# Designing a minibinder for the strand edge of a Zn-ribbon OB-fold protein

The binder covers an exposed β-strand and the neighbouring surface of a Zn-ribbon domain-containing OB-fold protein from Bacillaceae. Every structure here is computed, and every binding outcome is a prediction rather than a measurement.

Target sequence: MEYAYTMDPFPQQTKQFTKLYTYYDNLRNGNLTTTKCQNCENISYPVKSVCPECLSDQFEWISLPHEGTIEAFTIQEIGIPAGYSGPLIFALVNVGPIRMYTQIVNSQIEDIEINKKVTLHVLKVPDSPFSKDRVLPTFQLI

Starting binder, 65 residues: GRIYKYRFFLTKEEAEELKRLLERGERDTDNPILKEALIALDYAKSVKYYIENGQYVVEVIIKDN

Folding the sequences together gives this model.
Amino acid sequence: MEYAYTMDPFPQQTKQFTKLYTYYDNLRNGNLTTTKCQNCENISYPVKSVCPECLSDQFEWISLPHEGTIEAFTIQEIGIPAGYSGPLIFALVNVGPIRMYTQIVNSQIEDIEINKKVTLHVLKVPDSPFSKDRVLPTFQLI
Amino acid sequence: GRIYKYRFFLTKEEAEELKRLLERGERDTDNPILKEALIALDYAKSVKYYIENGQYVVEVIIKDN
């Protein structure tokens, strides 16, 4: 039922719902990946099925480092969105060729600082009636 | 009304860029934290700016009427 799906804040991740199901399959297997265009070699994040620079649909999956560095962050203590428990930490994380905007988990707010090193944590999100075994990329302090 | 509280922690360079965007009335940026800060500032009931451990902090409180 689409109604129950629209109350679910997490993205659908299987082949029947997204052309980018491989990203999530890789992530479930502990491999953080993105797309590299085979025509112009542009590396994109968030992952895309069409290169934003040259519009080619020919790409390869490449692995990204699992360690990154915090460039900026936000703490949200009040007004937590549905589906999350607070307080929330979101960070802009430099992960080699790209920057990722992700949640920081398993970390004390007092320990978060710009330039701190973080490592990938593949977060399992709650099941919904129509979607199971979903994951999100997050980071945590080393 | 609901109360929302955000604290944005920025480098000096990011804080200077935020200031430039605000002064020029620009809202288009490829930095997602600056984009969120601009949105929060448009709705802010109160704003505090301070430096903590060399980090530029923008603290925003929004009260939804």
């Amino acid at each position: 039922m689409e109604y129950a799906y629209t109350m679910d804040p997490f993205p659908q991740q299987t082949k029947q719902f997204t052309k980018l199901y491989t990203y999530y399959d890789n992530l479930r297997n502990g491999n953080l990946t993105t797309t590299k265009c085979q025509n112009c070699e542009n590396i994109s994040y968030p992952v895309k099925s069409v290169c934003p620079e040259c519009l080619s649909d020919q790409f390869e999956w490449i692995s990204l480092p699992h360690e990154g560095t915090i460039e900026a962050f936000t703490i949200q203590e009040i007004g937590i969105p549905a589906g999350y428990s607070g307080p929330l930490i979101f960070a802009l994380v430099n992960v080699g060729p790209i920057r990722m905007y992700t949640q920081i988990v398993n970390s004390q707010i007092e320990d978060i600082e710009i330039n701190k090193k973080v490592t990938l944590h593949v977060l399992k999100v709650p099941d919904s009636p129509f979607s199971k075994d979903r994951v999100l990329p997050t980071f945590q302090l080393i | 009304g609901r109360i929302y509280k955000y604290r944005f922690f920025l480098t000096k360079e990011e804080a200077e860029e935020l200031k430039r965007l605000l002064e020029r009335g620009e809202r288009d940026t490829d930095n997602p934290i600056l984009k969120e800060a601009l949105i929060a500032l448009d709705y802010a009931k109160s704003v505090k700016y301070y430096i903590e451990n060399g980090q530029y902090v923008v603290e925003v409180i929004i009260k939804d009427n």

The binder's first strand pairs with the target's Phe73 to Ile78 stretch. Its second helix rests against target Leu92 and Tyr101, while its third strand reaches target Glu113 and Ile114. All changes are to the binder, and each variant is built on and compared with the best design so far.

## 1. E14Q/P32N

Predicted binding is essentially unchanged. Binder Gln14, in the first helix, replaces a like-charge encounter with target Glu71 with a hydrogen bond to its backbone. In the second helix, Asn32 keeps proline's contact with target Tyr101 but loses Leu92. The effects may be small, or may cancel.

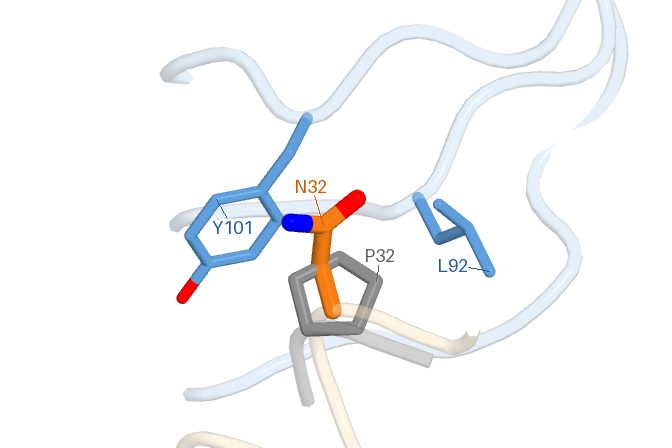
P32N beside target Leu92 and Tyr101, with the old side chain gray, the new one orange and target residues blue. The close-ups each come from a single predicted structure, whose polar contacts are dashed; the text counts only contacts that most of the models share.

## 2. F9M/E36R

This pair is expected to hurt badly. On the binder's first strand, Met9 still pairs with and touches target Phe73, but loses the phenyl ring's contact with Ile75. In the second helix, Arg36 keeps glutamate's hydrogen bond and packing with target Tyr101. The contacts hardly explain so large a drop.

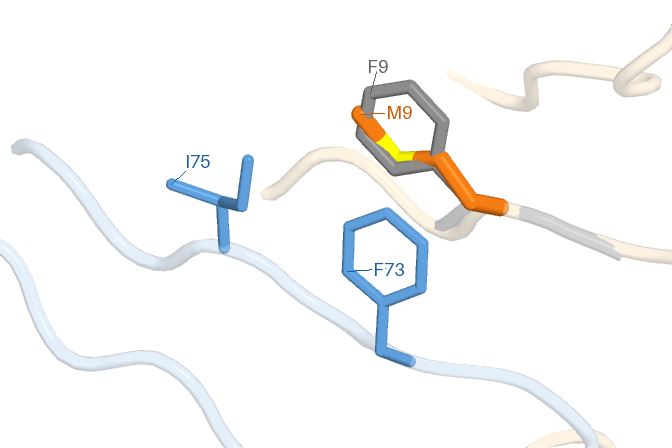
F9M with target Phe73 and Ile75.

## 3. F9M/E14L

Predicted binding holds steady. Binder Met9 again loses target Ile75, while Leu14 removes the charge near Glu71 and only grazes the target. Methionine can be tolerated, which casts suspicion on Arg36 in variant 2, unless Leu14 is compensating here.

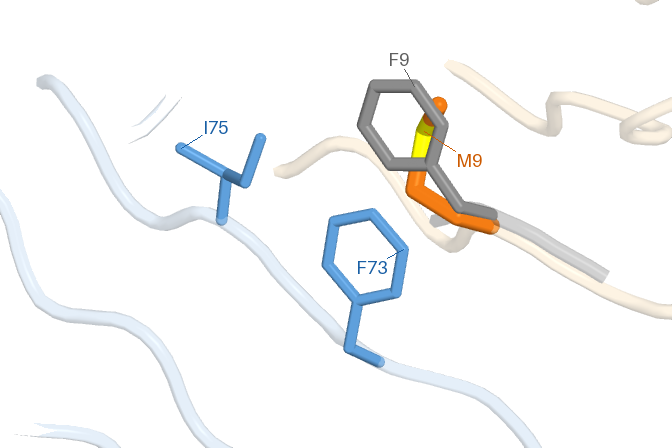
F9M next to target Phe73 and Ile75.

## 4. R7F/F9W

Predicted binding is sharply reduced, and the model cannot place the binder reliably. The change at 7 removes the binder's salt bridge to target Glu77, and both changes put large rings on the pairing strand. Crowding is plausible but unconfirmed.

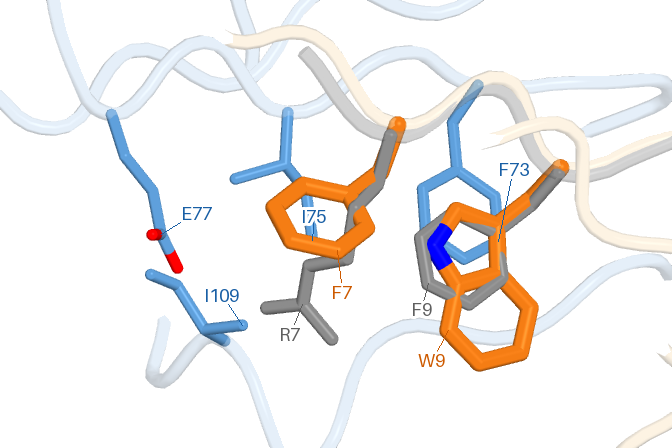
R7F/F9W with target Phe73, Ile75, Glu77 and Ile109.

## 5. F9D/Q55Y

These changes are expected to hurt severely, and again no trustworthy pose emerges. Binder Asp9 puts a charge where phenylalanine met hydrophobic target Phe73 and Ile75. Tyr55 adds bulk where glutamine bonded to the backbone of target Ile114. Either could be responsible.

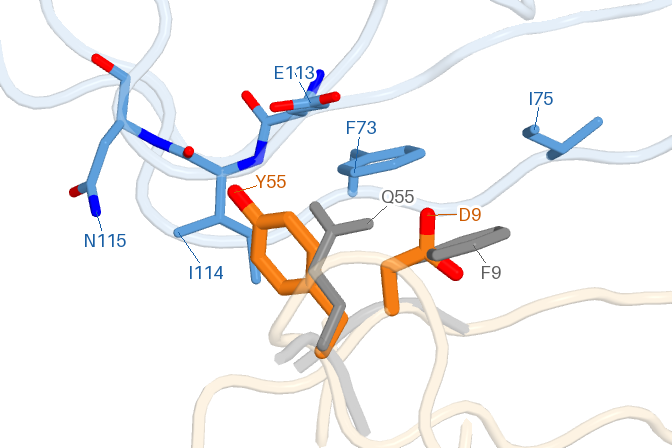
F9D/Q55Y laid onto the earlier design's pose, with target Phe73, Ile75, Glu113 and Ile114.

## 6. R2L/R7V

Predicted binding is reduced. Binder Arg2 only brushed target Gly79, and Leu2 makes no lasting contact. Val7 keeps the backbone pairing with target Ile75 and adds a bond to Thr74, but gives up the Glu77 salt bridge, which may contribute to the loss.

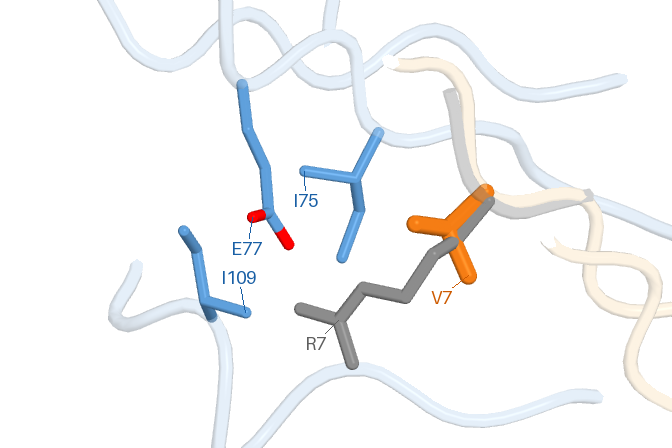
R7V with target Ile75 and Glu77.

## 7. Y4M/Q55E

This combination is expected to hurt. Binder Met4 largely loses tyrosine's packing against target Gly79. Glu55 keeps the bond to target Ile114 and shifts its packing from Glu113 to Phe73, perhaps avoiding a like charge. Binder Glu36 also loses its hydrogen bond to target Tyr101.

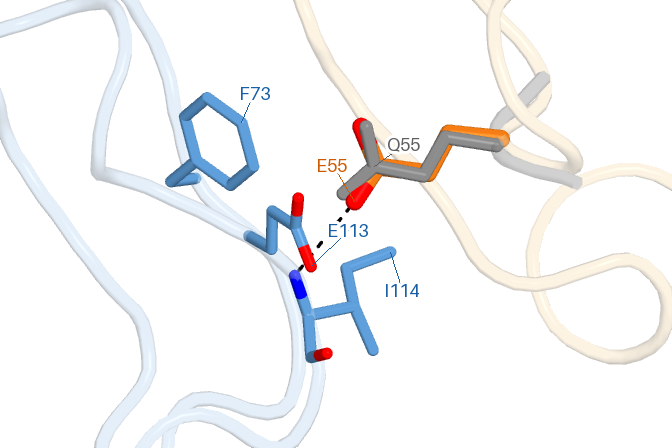
Q55E with target Phe73, Glu113 and Ile114.

## 8. Y6F/Y43R

Predicted binding improves, and both changes are carried forward. Without the hydroxyl, binder Phe6 lies against target Thr74 as well as Gln76, and Ile3 extends the backbone pairing to target Gly79. Position 43, in the second helix, has no stable target contact either way. A snugger strand is a reasonable explanation, though Arg43 could help indirectly.

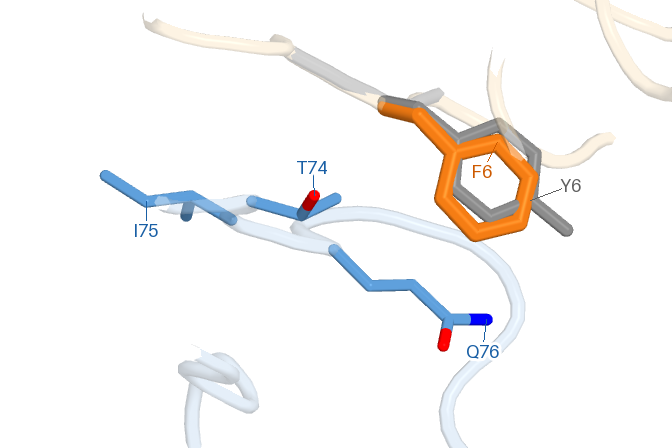
Y6F with target Thr74, Ile75 and Gln76.

## 9. R2A/Q55N

Little difference in binding is predicted. Binder position 2 stays clear of the target. The shorter Asn55 still touches target Ile114 but loses the hydrogen bond, suggesting that bond is dispensable.

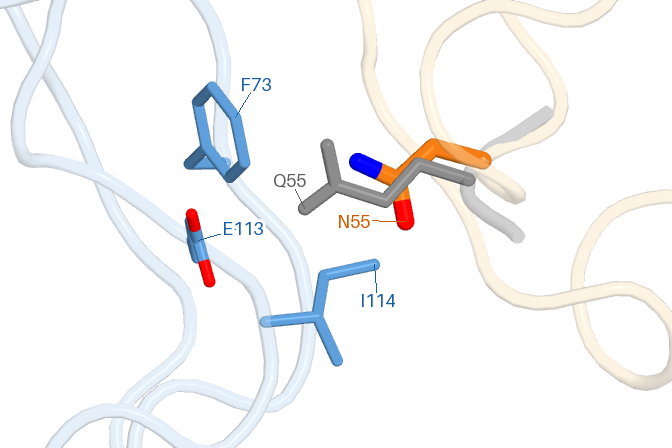
Q55N with target Phe73, Glu113 and Ile114.

## 10. F6I/I33Q

A large reduction in binding is predicted. Binder Ile6 keeps target Gln76 but loses Thr74. In the second helix, Gln33 retains isoleucine's contacts with target Ala72, Phe73 and Tyr101 and adds hydrogen bonds to Phe73 and Thr74. Those bonds may not repay the cost of burying a polar amide and losing the ring at 6.

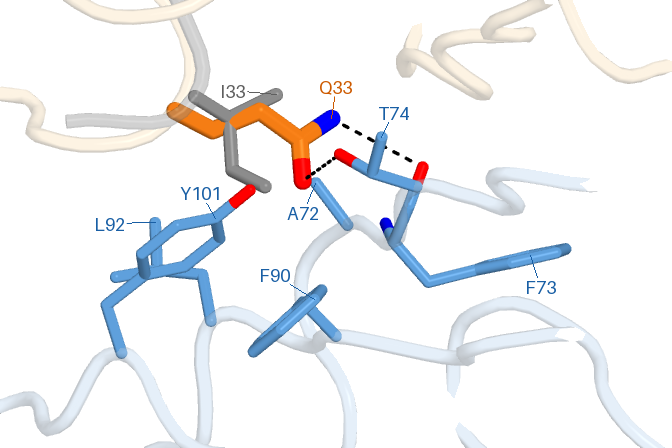
I33Q with target Ala72, Phe73, Thr74 and Tyr101.

## 11. F6V/F9M

This variant is expected to hurt considerably. Binder Val6 loses target Thr74, and Met9 loses Ile75. Since Met9 is tolerated in variant 3, the repeated drop with a β-branched residue at 6 suggests the ring there matters.

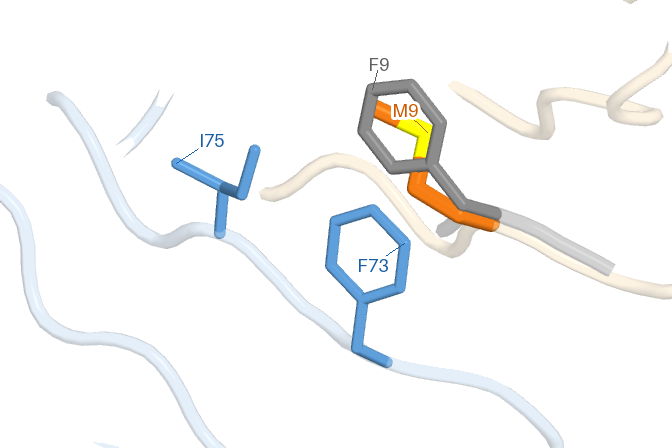
F9M beside target Phe73 and Ile75.

## 12. E14R/E36D

Predicted binding stays about level. Binder Arg14 ends the like-charge pairing with target Glu71 but forms no salt bridge, so opposite charge alone appears insufficient. Asp36 hydrogen-bonds to target Tyr101, where glutamate in this design only rests against it.

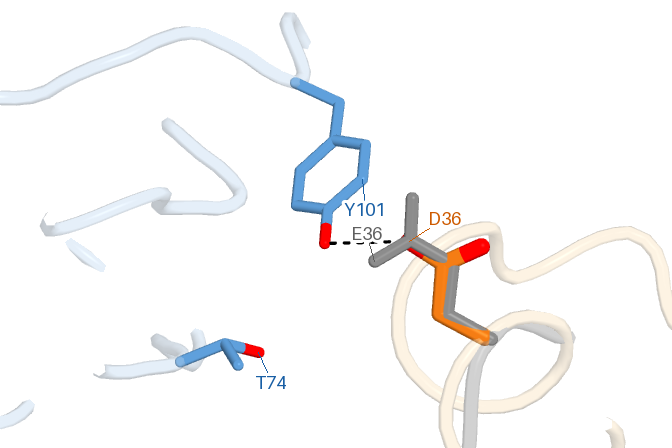
E36D with target Thr74 and Tyr101.

## 13. F8Y/P32A

The pair leaves predicted binding much as it is. Binder Tyr8 sits against target Thr74 just as phenylalanine does. Ala32 keeps target Tyr101 and loses Leu92, a contact that again looks optional.

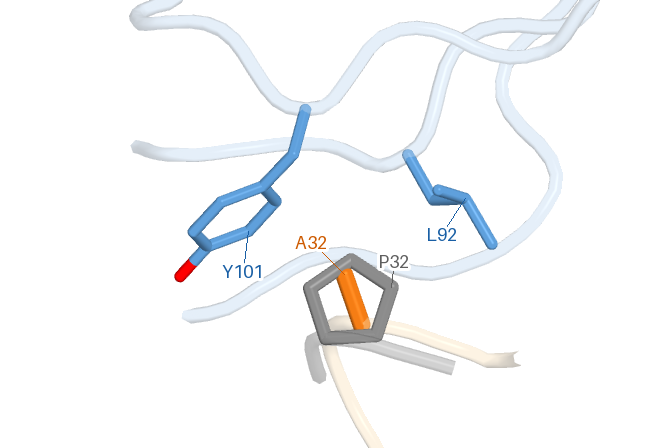
P32A with target Leu92 and Tyr101.

## 14. E14H/N53K

These changes are expected to help, and both are kept. Binder His14 turns the likely repulsion with target Glu71 into a hydrogen bond plus packing. In a binder loop, Lys53 forms a salt bridge with target Glu113, which asparagine scarcely reached. Both suit acidic partners, so the credit cannot be divided. The gain comes despite binder Ile3 losing its pairing with target Gly79.

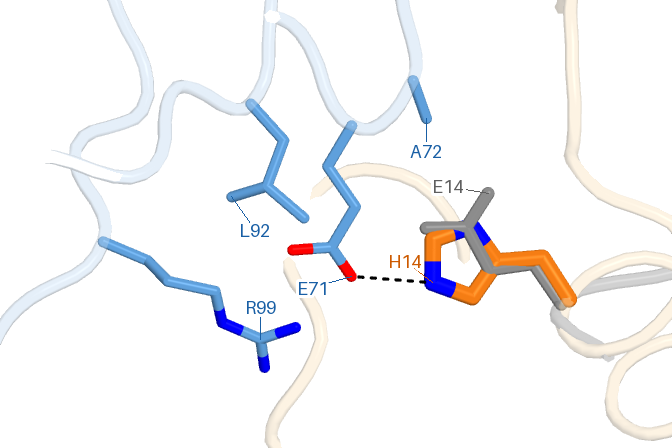
E14H with target Glu71, Ala72, Leu92 and Arg99.

## 15. E36H/L41V

Predicted binding is improved, and this becomes the best design so far. Binder His36 bonds to and packs against target Tyr101, as glutamate does in the preceding design. Position 41, on the same helix, remains away from the target, and binder Ile3 regains its pairing with Gly79. A largely neutral ring may suit the tyrosine better, but the contacts do not settle the cause.

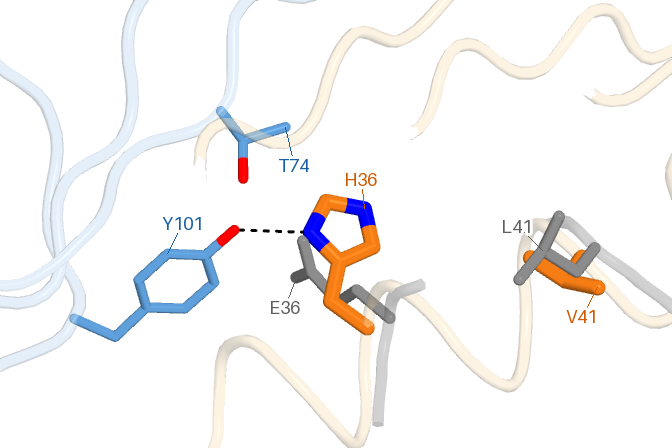
E36H/L41V with target Thr74 and Tyr101.

## 16. R7I/I33L

No clear change in binding is predicted. Binder Ile7 keeps the strand pairing and trades the salt bridge to target Glu77 for packing. Leu33 adds target Leu92 to isoleucine's contacts, while binder Lys53 loses its salt bridge. Neither bridge seems essential, although the new packing may offset their loss.

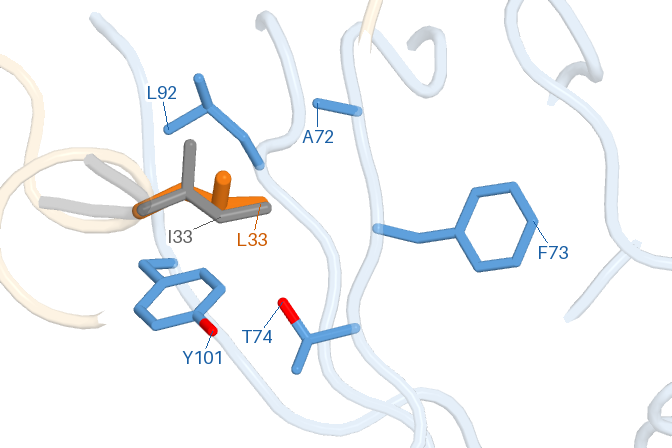
I33L with target Ala72, Phe73, Leu92 and Tyr101.

## 17. F9H/Q55A

Predicted binding is effectively the same. Binder His9 holds target Phe73 without Ile75, Ala55 hardly reaches Ile114, and the Lys53 salt bridge disappears. Both positions appear to accept a smaller, mostly uncharged side chain.

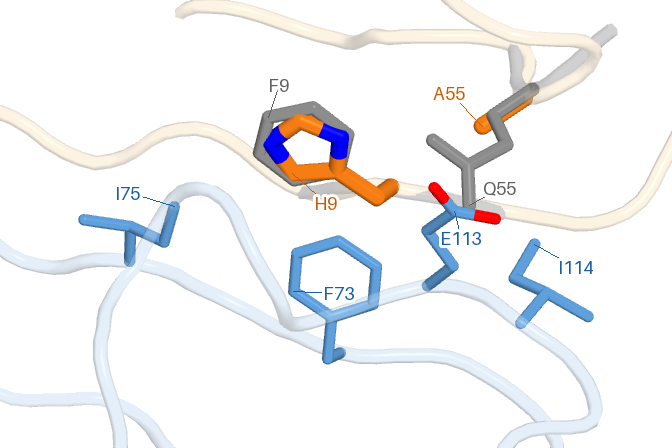
F9H/Q55A with target Phe73, Ile75, Glu113 and Ile114.

## 18. F9E/L10Q

The result is reduced predicted binding. Binder Glu9 makes the same contacts as the tolerated methionine and histidine, so its charge beside target Phe73 is a likely culprit. However, Gln10 also replaces a leucine that only skims the target and might support the binder's fold. The Lys53 salt bridge is lost too.

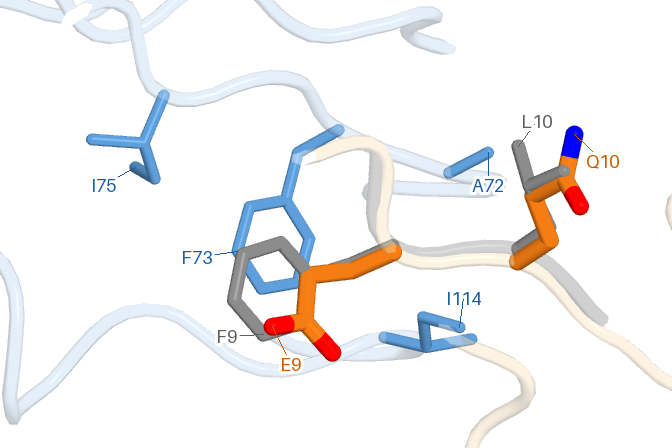
F9E/L10Q with target Ala72, Phe73, Ile75 and Ile114.

## 19. F8L/Q55R

This pair is expected to hurt. Binder Leu8 still touches target Thr74. Arg55 leaves Ile114 for a salt bridge with Glu113, while binder Lys53 loses its own bridge and Ile3 unpairs from target Gly79. The two cations may compete for one partner, though the missing ring at 8 could also matter.

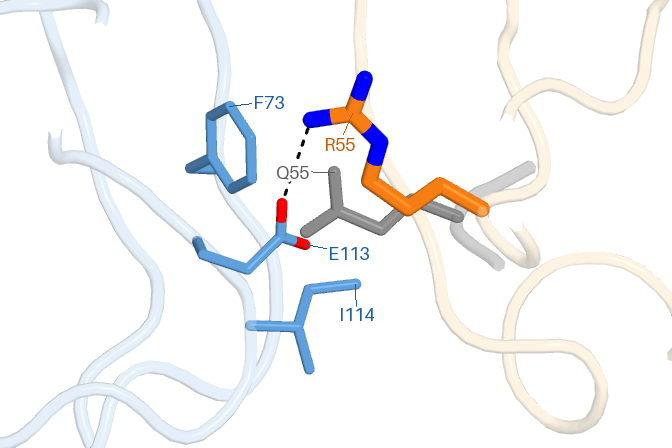
Q55R with target Phe73, Glu113 and Ile114.

## What this target wants from a binder

The best design overall is variant 15, carrying Y6F/E14H/E36H/L41V/Y43R/N53K. Its interface is confidently modelled, and its predicted binding is greatly improved over the start.

Final sequence: GRIYKFRFFLTKEHAEELKRLLERGERDTDNPILKHALIAVDRAKSVKYYIEKGQYVVEVIIKDN

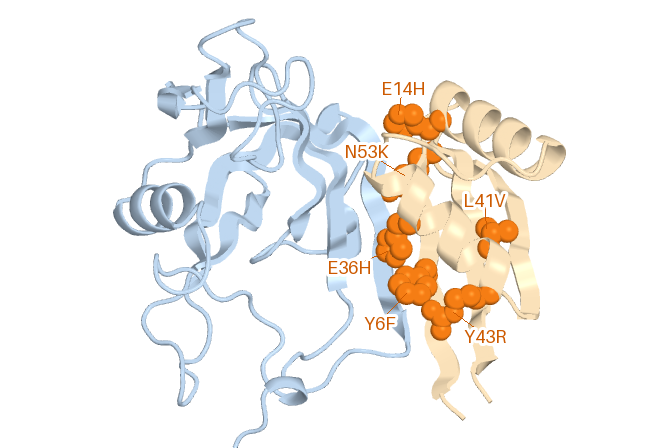
The final complex, with the target pale blue, the binder pale orange and side chains that differ from the start as orange spheres.

The predictions favor a binder strand, positions 3 to 9, paired along target Phe73 to Gly79. Keep aromatic rings at binder 4, 6 and 8, particularly Phe6 over target Thr74 and Gln76. Position 9 takes phenylalanine, methionine or histidine against target Phe73. Binder Lys5 and Arg7 complement target Glu77, though isoleucine can serve at 7.

Around target Tyr101, the predictions favor isoleucine or leucine at binder 33 and histidine at 36, while 32 is permissive. Binder His14 and Lys53 together suit target Glu71 and Glu113, and 55 accepts glutamine, asparagine or alanine.

They disfavor variants with β-branched residues at binder 6, phenylalanine or valine at 7, acids or tryptophan at 9, glutamine at 33, arginine at 36, and charged residues or tyrosine at 55. Because every change comes with a partner, these single-position preferences remain inferences.